# Supplementary note: a two-helix minibinder on the acidic helix of a GGDEF domain

## The site and the starting design

A lone arginine in a row of glutamates is the most distinctive feature of this site. The target is a diguanylate cyclase (GGDEF) domain-containing protein from Clostridiaceae; enzymes of this class make the bacterial messenger cyclic di-GMP.

Target sequence: MIKSIEGLVSEKAFSEILEEKVRACTNEITVAKLDIDNFETVNRFYGEFTGDQVIRKLAHVLKNNLSPDHVICRTTKNEFNVMMDATPLETGALMMEEIRAYFDEHLLLIGDPPKEMTIRFSAGIAAYPQNGKTAEMLMSAADHAMKLAKKQGKNQIQIARNDDWVEKKIVIRQESAWRLNQLSRQMDKTEAGLLREALQDLLNKYDQRAT

Starting binder, 63 residues: MFELELSASDSPPQRLRKLRKFFREIRKKISDDQAGRLRAAKLLILRLAFESDSDIRIRIVVR

The arginine is target R100. It shares a helical surface with E90, E97, E98 and E105, and A93 and L94 add a greasy patch. Beside them runs a strand, Q156 to I159, entered through N155. The binder lays two helices here. On helix 1, P13 and L16 cover the strand and the greasy patch, R17 reaches the N155 backbone, and R20 and R24 pair with glutamates. On helix 2, L43, L46, R47 and F50 cover P88, E90, L94 and I159.

All structures and binding outcomes below come from a prediction model, not from experiment, so whether any design truly binds is unknown. Each candidate is compared with the parent, the best design so far.

## Basic residues facing the glutamates

The first candidate is R17K/R47K. In the parent, R17 hydrogen-bonds to the backbone of N155 while sitting near the like-charged R100, and R47 pairs with E28 and E90. The interaction made by the R17K/R47K variant is predicted to lose a great deal of strength against the parent, which stays. The model settles on no reliable placement, so there are no new contacts to read. Both changes preserve charge, and the contacts offer no explanation.

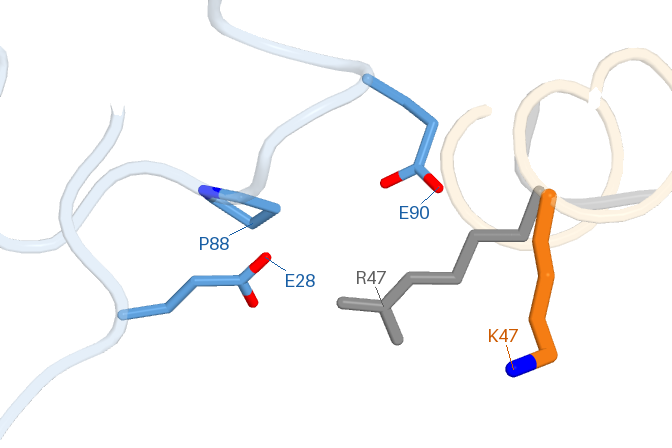
Close-up of R47K on the binder, old side chain gray and new one orange, with target residues E28, P88 and E90 in blue. Here and below, any dashes link polar atoms that lie close in one sampled model; a bond that most other predictions lack is treated as absent in the text.

The next candidate, R17K/R20A/R47K, repeats that pair and adds a change at R20, which lies against E97, E98 and A101 and pairs with E98 and E105. Given R17K/R20A/R47K, the model would expect far better binding, and this candidate becomes the parent. K17 now rests against E97 and R100, A20 touches E97, K47 keeps a salt bridge with E90, and R24 pairs with E105. R20A is all that separates this candidate from the previous one, so on this background it makes the difference, perhaps because a small side chain relieves crowding.

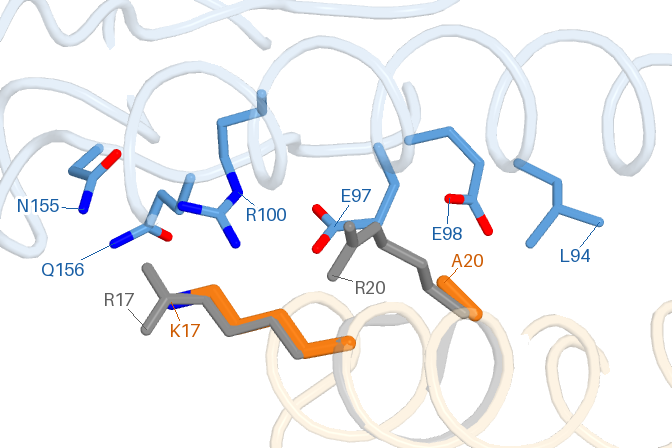
Close-up of R17K and R20A on the binder, with target residues L94, E97, E98, R100, N155 and Q156.

L16K/R24Y/L46F alters three contact positions. L16 covers A93, L94, E97 and I157; R24 pairs with E105; L46 lies against E90. Next to the parent, the L16K/R24Y/L46F variant is predicted to bind the target far worse, and the parent stays. No dependable pose emerges. A charged lysine facing the greasy patch is a plausible cause, though the three changes cannot be separated.

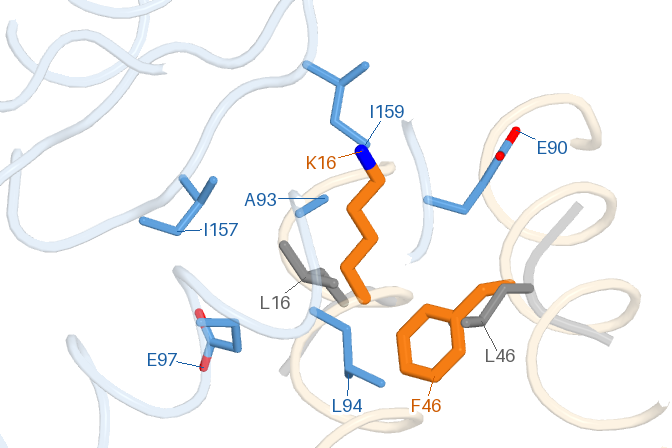
Close-up of L16K and L46F on the binder, with target residues E90, A93, L94, E97, I157 and I159.

## The leading loop and the start of helix 1

S7D/D10E/F23L works mostly in the loop before helix 1. S7 has no steady contact, D10 grazes R196, and F23, further along helix 1, grazes L94. The predicted interface of S7D/D10E/F23L is likely worse than that of the parent, which stays. D7 comes close to E197, E10 touches nothing steadily, and L23 lies against L94 while L16 loses that residue. The like charges of D7 and E197 may contribute.

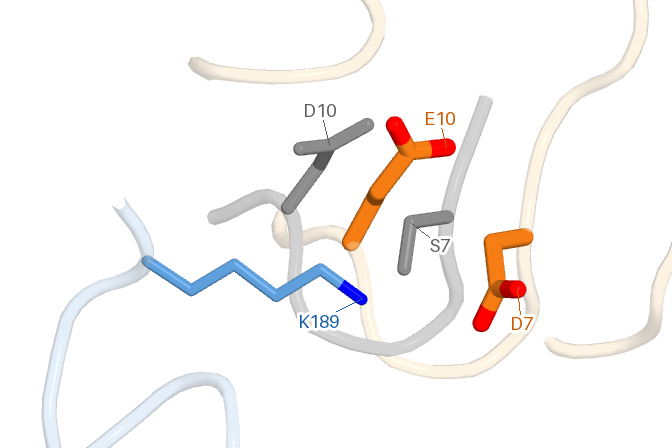
Close-up of S7D and D10E on the binder, with target residue K189.

P12K/K42L pairs the first turn of helix 1 with helix 2. P12 grazes R196 and K42 grazes L94. After P12K/K42L, the binder is predicted to bind much more loosely, and the parent stays. Neither new side chain holds a steady contact. The pose shifts: R27 gains a salt bridge with E98 and F50 reaches L89 and A93, but L16 loses L94 and L43 loses P88. Lysine may be repelled by the nearby R196.

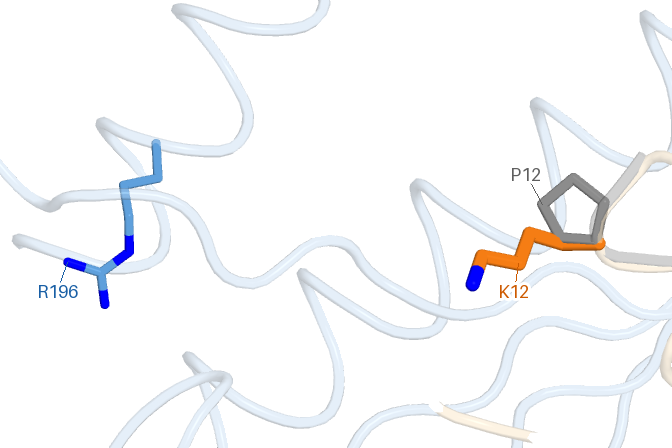
Close-up of P12K on the binder, with target residue R196.

S11D/P12W/D53Y returns to the same end. S11 and P12 both graze R196, and D53, in a loop, has no steady contact. The interaction made by the S11D/P12W/D53Y variant is predicted to keep about the strength of the parent, which is retained. Yet contacts are added: D11 forms a salt bridge with R196, W12 covers Q158 and I159, and Y53 stacks up against W165 and hydrogen-bonds to it. Why these bring no predicted gain is not evident from the contacts.

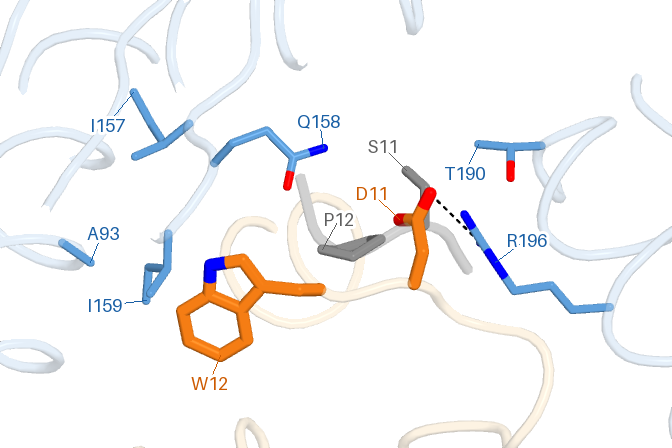
Close-up of S11D and P12W on the binder, with target residues A93, I157, Q158, I159, T190 and R196.

## The middle of helix 1, beside R100

K17H/L43F changes one residue on each helix. K17 lies against E97 and R100, and L43 covers P88. Given K17H/L43F, the model would expect diminished binding, and the parent stays. H17 hydrogen-bonds to E97 and R100, F43 still covers P88, and F50 gains A93. Histidine is largely uncharged at neutral pH, so it may serve E97 less well than lysine.

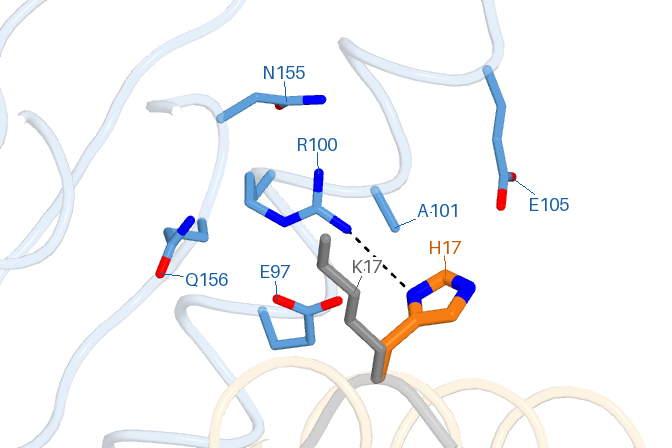
Close-up of K17H on the binder, with target residues E97, R100, A101, E105, N155 and Q156.

A20V/K47Y enlarges a small residue and removes a charge. A20 touches E97, and K47 pairs with E90. Next to the parent, the A20V/K47Y variant is predicted to bind the target far worse, and the parent stays. V20 gains L94 and E98, but Y47 has no steady contact, and in a shifted pose L16 loses L94, K17 loses E97 and L43 loses P88. The lost charge pair with E90 may matter; the bulk at position 20 cannot be excluded.

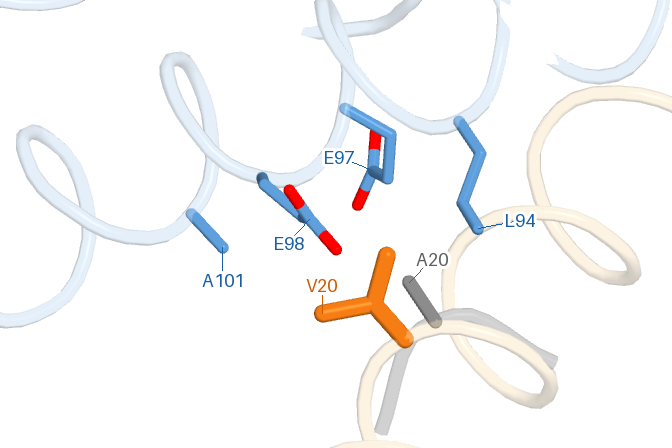
Close-up of A20V on the binder, with target residues L94, E97, E98 and A101.

L4V/A35E touches neither contact face: L4 is in the first strand, A35 in helix 2, and neither meets the target. The predicted interface of L4V/A35E is likely better than that of the parent, and this candidate becomes the new parent. V4 and E35 also make no contact, though the pose shifts. The contacts do not explain the gain, nor which change matters.

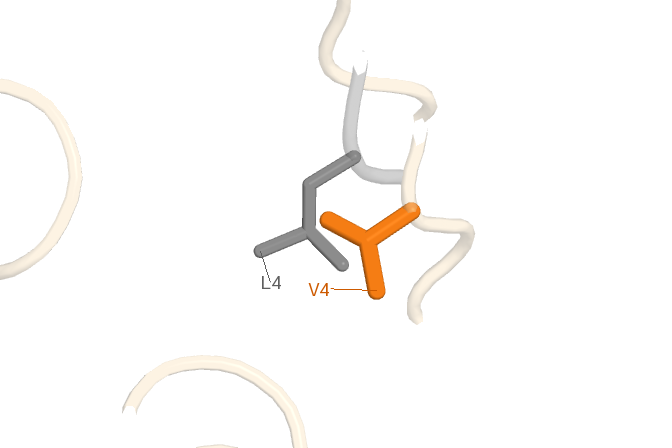
Close-up of L4V on the binder, with no target residue near enough to be drawn.

K17R/F50L tests two contact residues. In the new parent, K17 lies against E97, R100 and Q156 and hydrogen-bonds to the N155 backbone, while F50 covers E90 and I159. After K17R/F50L, the binder is predicted to bind about as before, and the parent is retained. R17 keeps E97 and the N155 hydrogen bond; L50 keeps E90 but loses I159. Both changes conserve character, basic for basic and greasy for greasy, which may be why little changes.

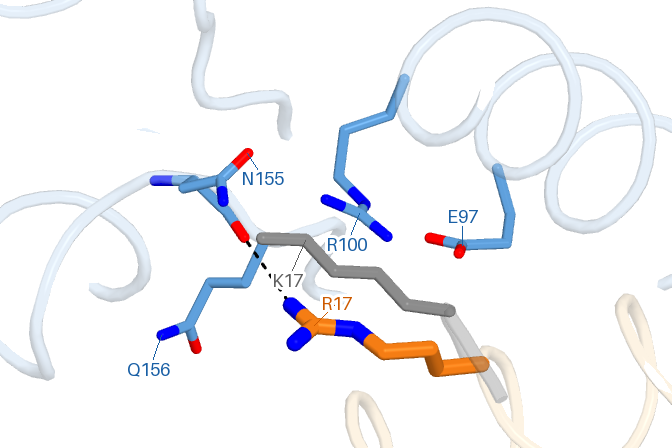
Close-up of K17R on the binder, with target residues E97, R100, N155 and Q156.

## Helix 1 against L94 and the strand

K17W/F23V replaces the same lysine and also F23, which rests on L94. The interaction made by the K17W/F23V variant is predicted to lose much of its strength against the parent, which stays. W17 keeps only E97, and V23 just brushes L94 and E98. R27 gains E98 and F50 gains A93, while P13 loses I157 and L46 loses E90. Tryptophan's lack of charge beside E97 may contribute, but F23V is not separable from it.

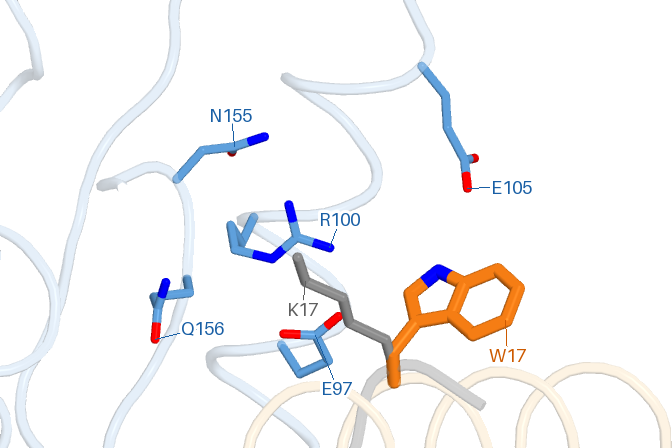
Close-up of K17W on the binder, with target residues E97, R100, E105, N155 and Q156.

F23I/L48V changes F23 again, with L48, a helix 2 residue that makes no steady contact. Given F23I/L48V, the model would expect far weaker binding, and the parent stays. I23 still covers L94, R27 pairs with E98 and K42 reaches L94, but P13 loses I157 and K17 loses both R100 and the N155 backbone. The smaller, non-aromatic isoleucine may fill the space less well.

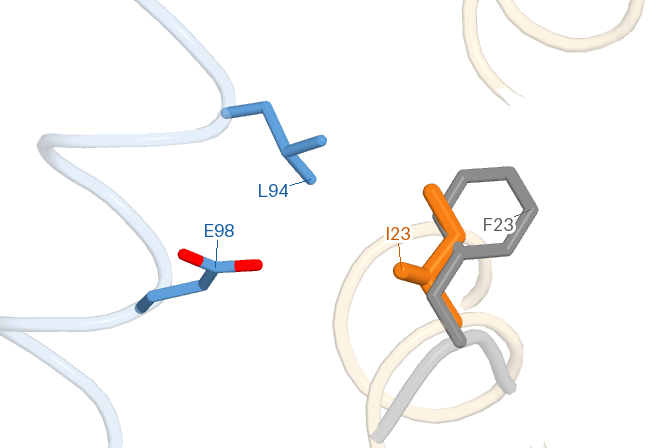
Close-up of F23I on the binder, with target residues L94 and E98.

L16K/A20R puts two basic residues on helix 1. L16 covers A93, E97 and I157, and A20 touches E97. Next to the parent, the L16K/A20R variant is predicted to bind the target far worse, and the parent stays. Again no trustworthy pose is found. Burying charge against A93 and I157 is a likely cost, but A20R may share the blame.

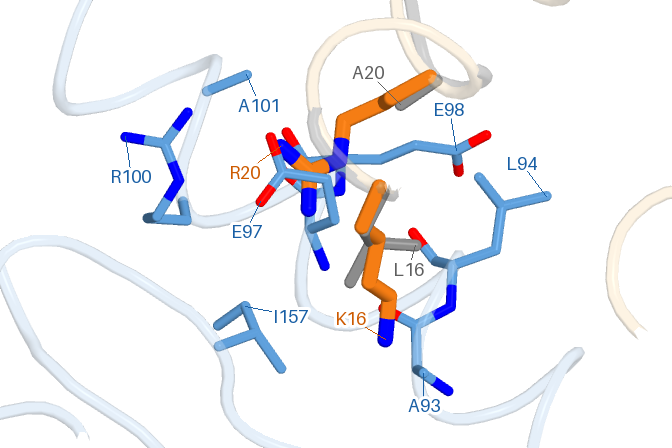
Close-up of L16K and A20R on the binder, with target residues A93, L94, E97, E98, R100, A101 and I157.

P13I/A20S is subtler in size. P13 covers Q156, I157 and Q158; A20 touches E97. The predicted interface of P13I/A20S is likely far worse than that of the parent, which stays. I13 keeps only Q158, and S20 merely skims L94, E97 and E98. The pose shifts: K42 pairs with E98, and L43 and L46 reach T91, but K17 loses E97, R100 and the N155 backbone. The loss of K17's contacts fits the result, without showing which change causes it.

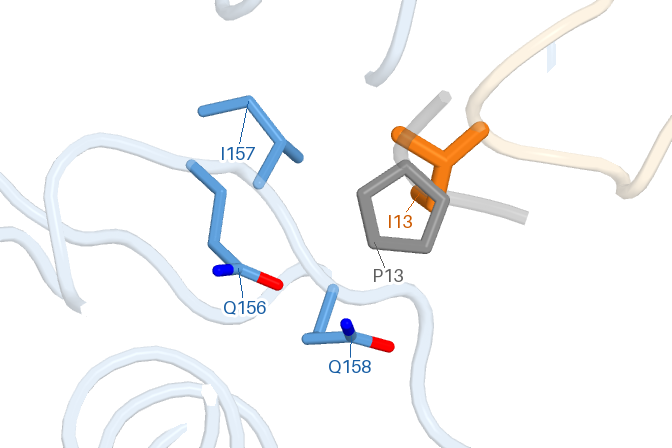
Close-up of P13I on the binder, with target residues Q156, I157 and Q158.

L16F/K42R keeps position 16 greasy but makes it bulkier. L16 covers A93, E97 and I157; K42 grazes L94. After L16F/K42R, the binder is predicted to bind far more loosely, and the parent stays. The model reaches no convincing placement. Phenylalanine may simply be too large here.

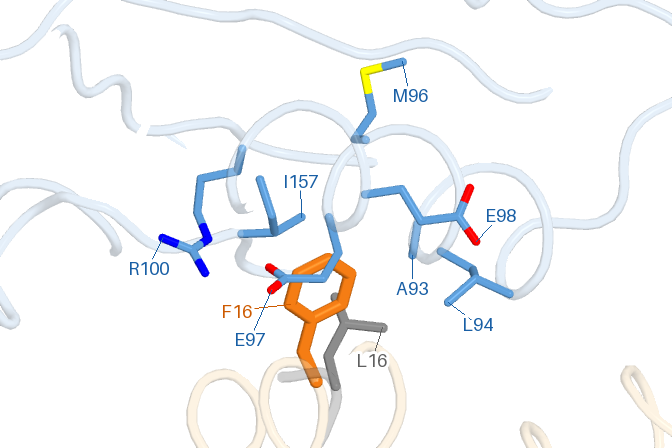
Close-up of L16F on the binder, with target residues A93, L94, M96, E97, E98, R100 and I157.

## Helix 2's first turns and the arginines of helix 1

D10E/D32P changes the leading loop and an early position in helix 2; neither aspartate has a steady contact. The interaction made by the D10E/D32P variant is predicted to gain strength over the parent, and this candidate becomes the new parent. E10 and P32 touch nothing either, but the pose shifts, R27 pairs with E98 and F50 gains A93. Those same gains also appear in weaker candidates, so they do not fully explain the result.

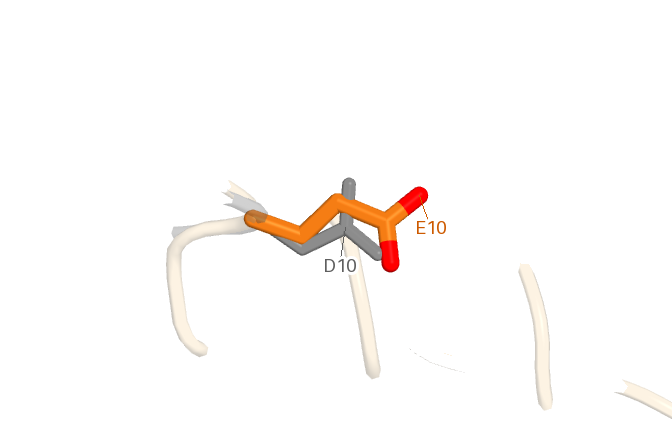
Close-up of D10E on the binder, with no target residue near enough to be drawn.

R24P/R27Y replaces two arginines, R24 paired with E105 and R27 with E98. Given R24P/R27Y, the model would expect much poorer binding, and the parent stays. P24 and Y27 make no steady contact, K17 loses Q156 and L43 loses E90. Losing both charge pairs is the likely reason.

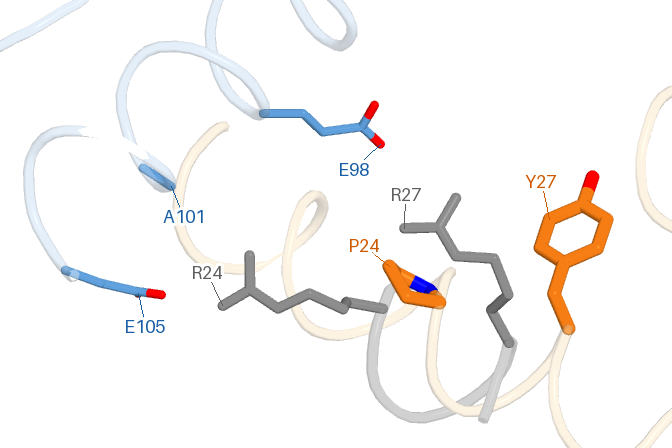
Close-up of R24P and R27Y on the binder, with target residues E98, A101 and E105.

S9N/L16F/F23A joins a loop residue without steady contact to two greasy ones: L16, covering A93, L94, E97 and I157, and F23, covering L94. Next to the parent, the S9N/L16F/F23A variant is predicted to bind the target far worse, and the parent stays. No reliable pose appears. A misfit in side-chain size at 16, at 23 or at both is plausible.

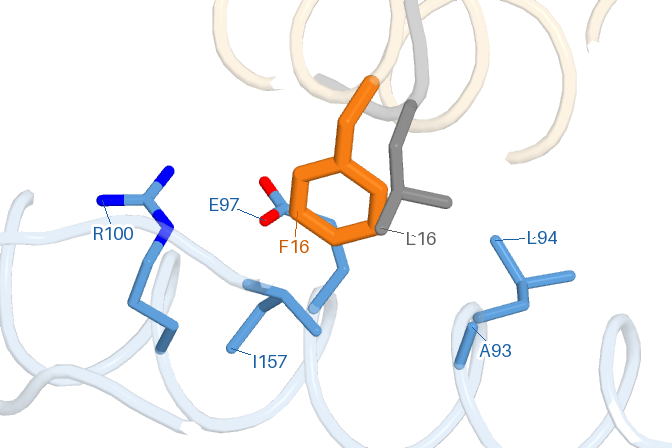
Close-up of L16F on the binder, with target residues A93, L94, E97, R100 and I157.

## The best design and what this target wants

The best design is the D10E/D32P candidate, predicted to be far better than the start. It differs by L4V, D10E, R17K, R20A, D32P, A35E and R47K.

Best binder sequence: MFEVELSASESPPQRLKKLAKFFREIRKKISPDQEGRLRAAKLLILKLAFESDSDIRIRIVVR

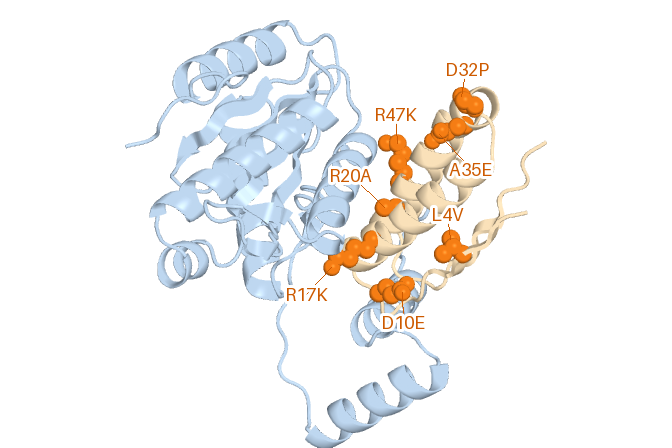
The whole complex, target pale blue and binder pale orange, with side chains that differ from the start as orange spheres.

The predictions favor a greasy core edged with positive charge. Leucine suits position 16, against A93, L94 and I157: lysine and phenylalanine each fail there twice, always alongside other changes. Phenylalanine is favored at 23, where leucine, isoleucine, valine and alanine all appear in weaker candidates. Proline at 13 and leucines at 43 and 46 complete the surface, while position 50 seems to accept phenylalanine or leucine.

Around the core, the glutamates favor basic partners: R24 for E105, R27 for E98 and K47 for E90. Position 17 appears to want lysine or arginine, despite R100 nearby; histidine and tryptophan come out weaker, in company. More charge is not always better, however. Alanine at 20 is the best-supported single choice, since adding it to R17K/R47K turns a poor prediction into a strong one; arginine, valine and serine there all accompany losses.

The predictions therefore advise against charge at 16, bulk at 16 or 20, and loss of the basic residues at 24 and 27. They also caution against counting contacts alone: S11D/P12W/D53Y adds several without a predicted gain, while L4V/A35E improves the prediction without touching the target.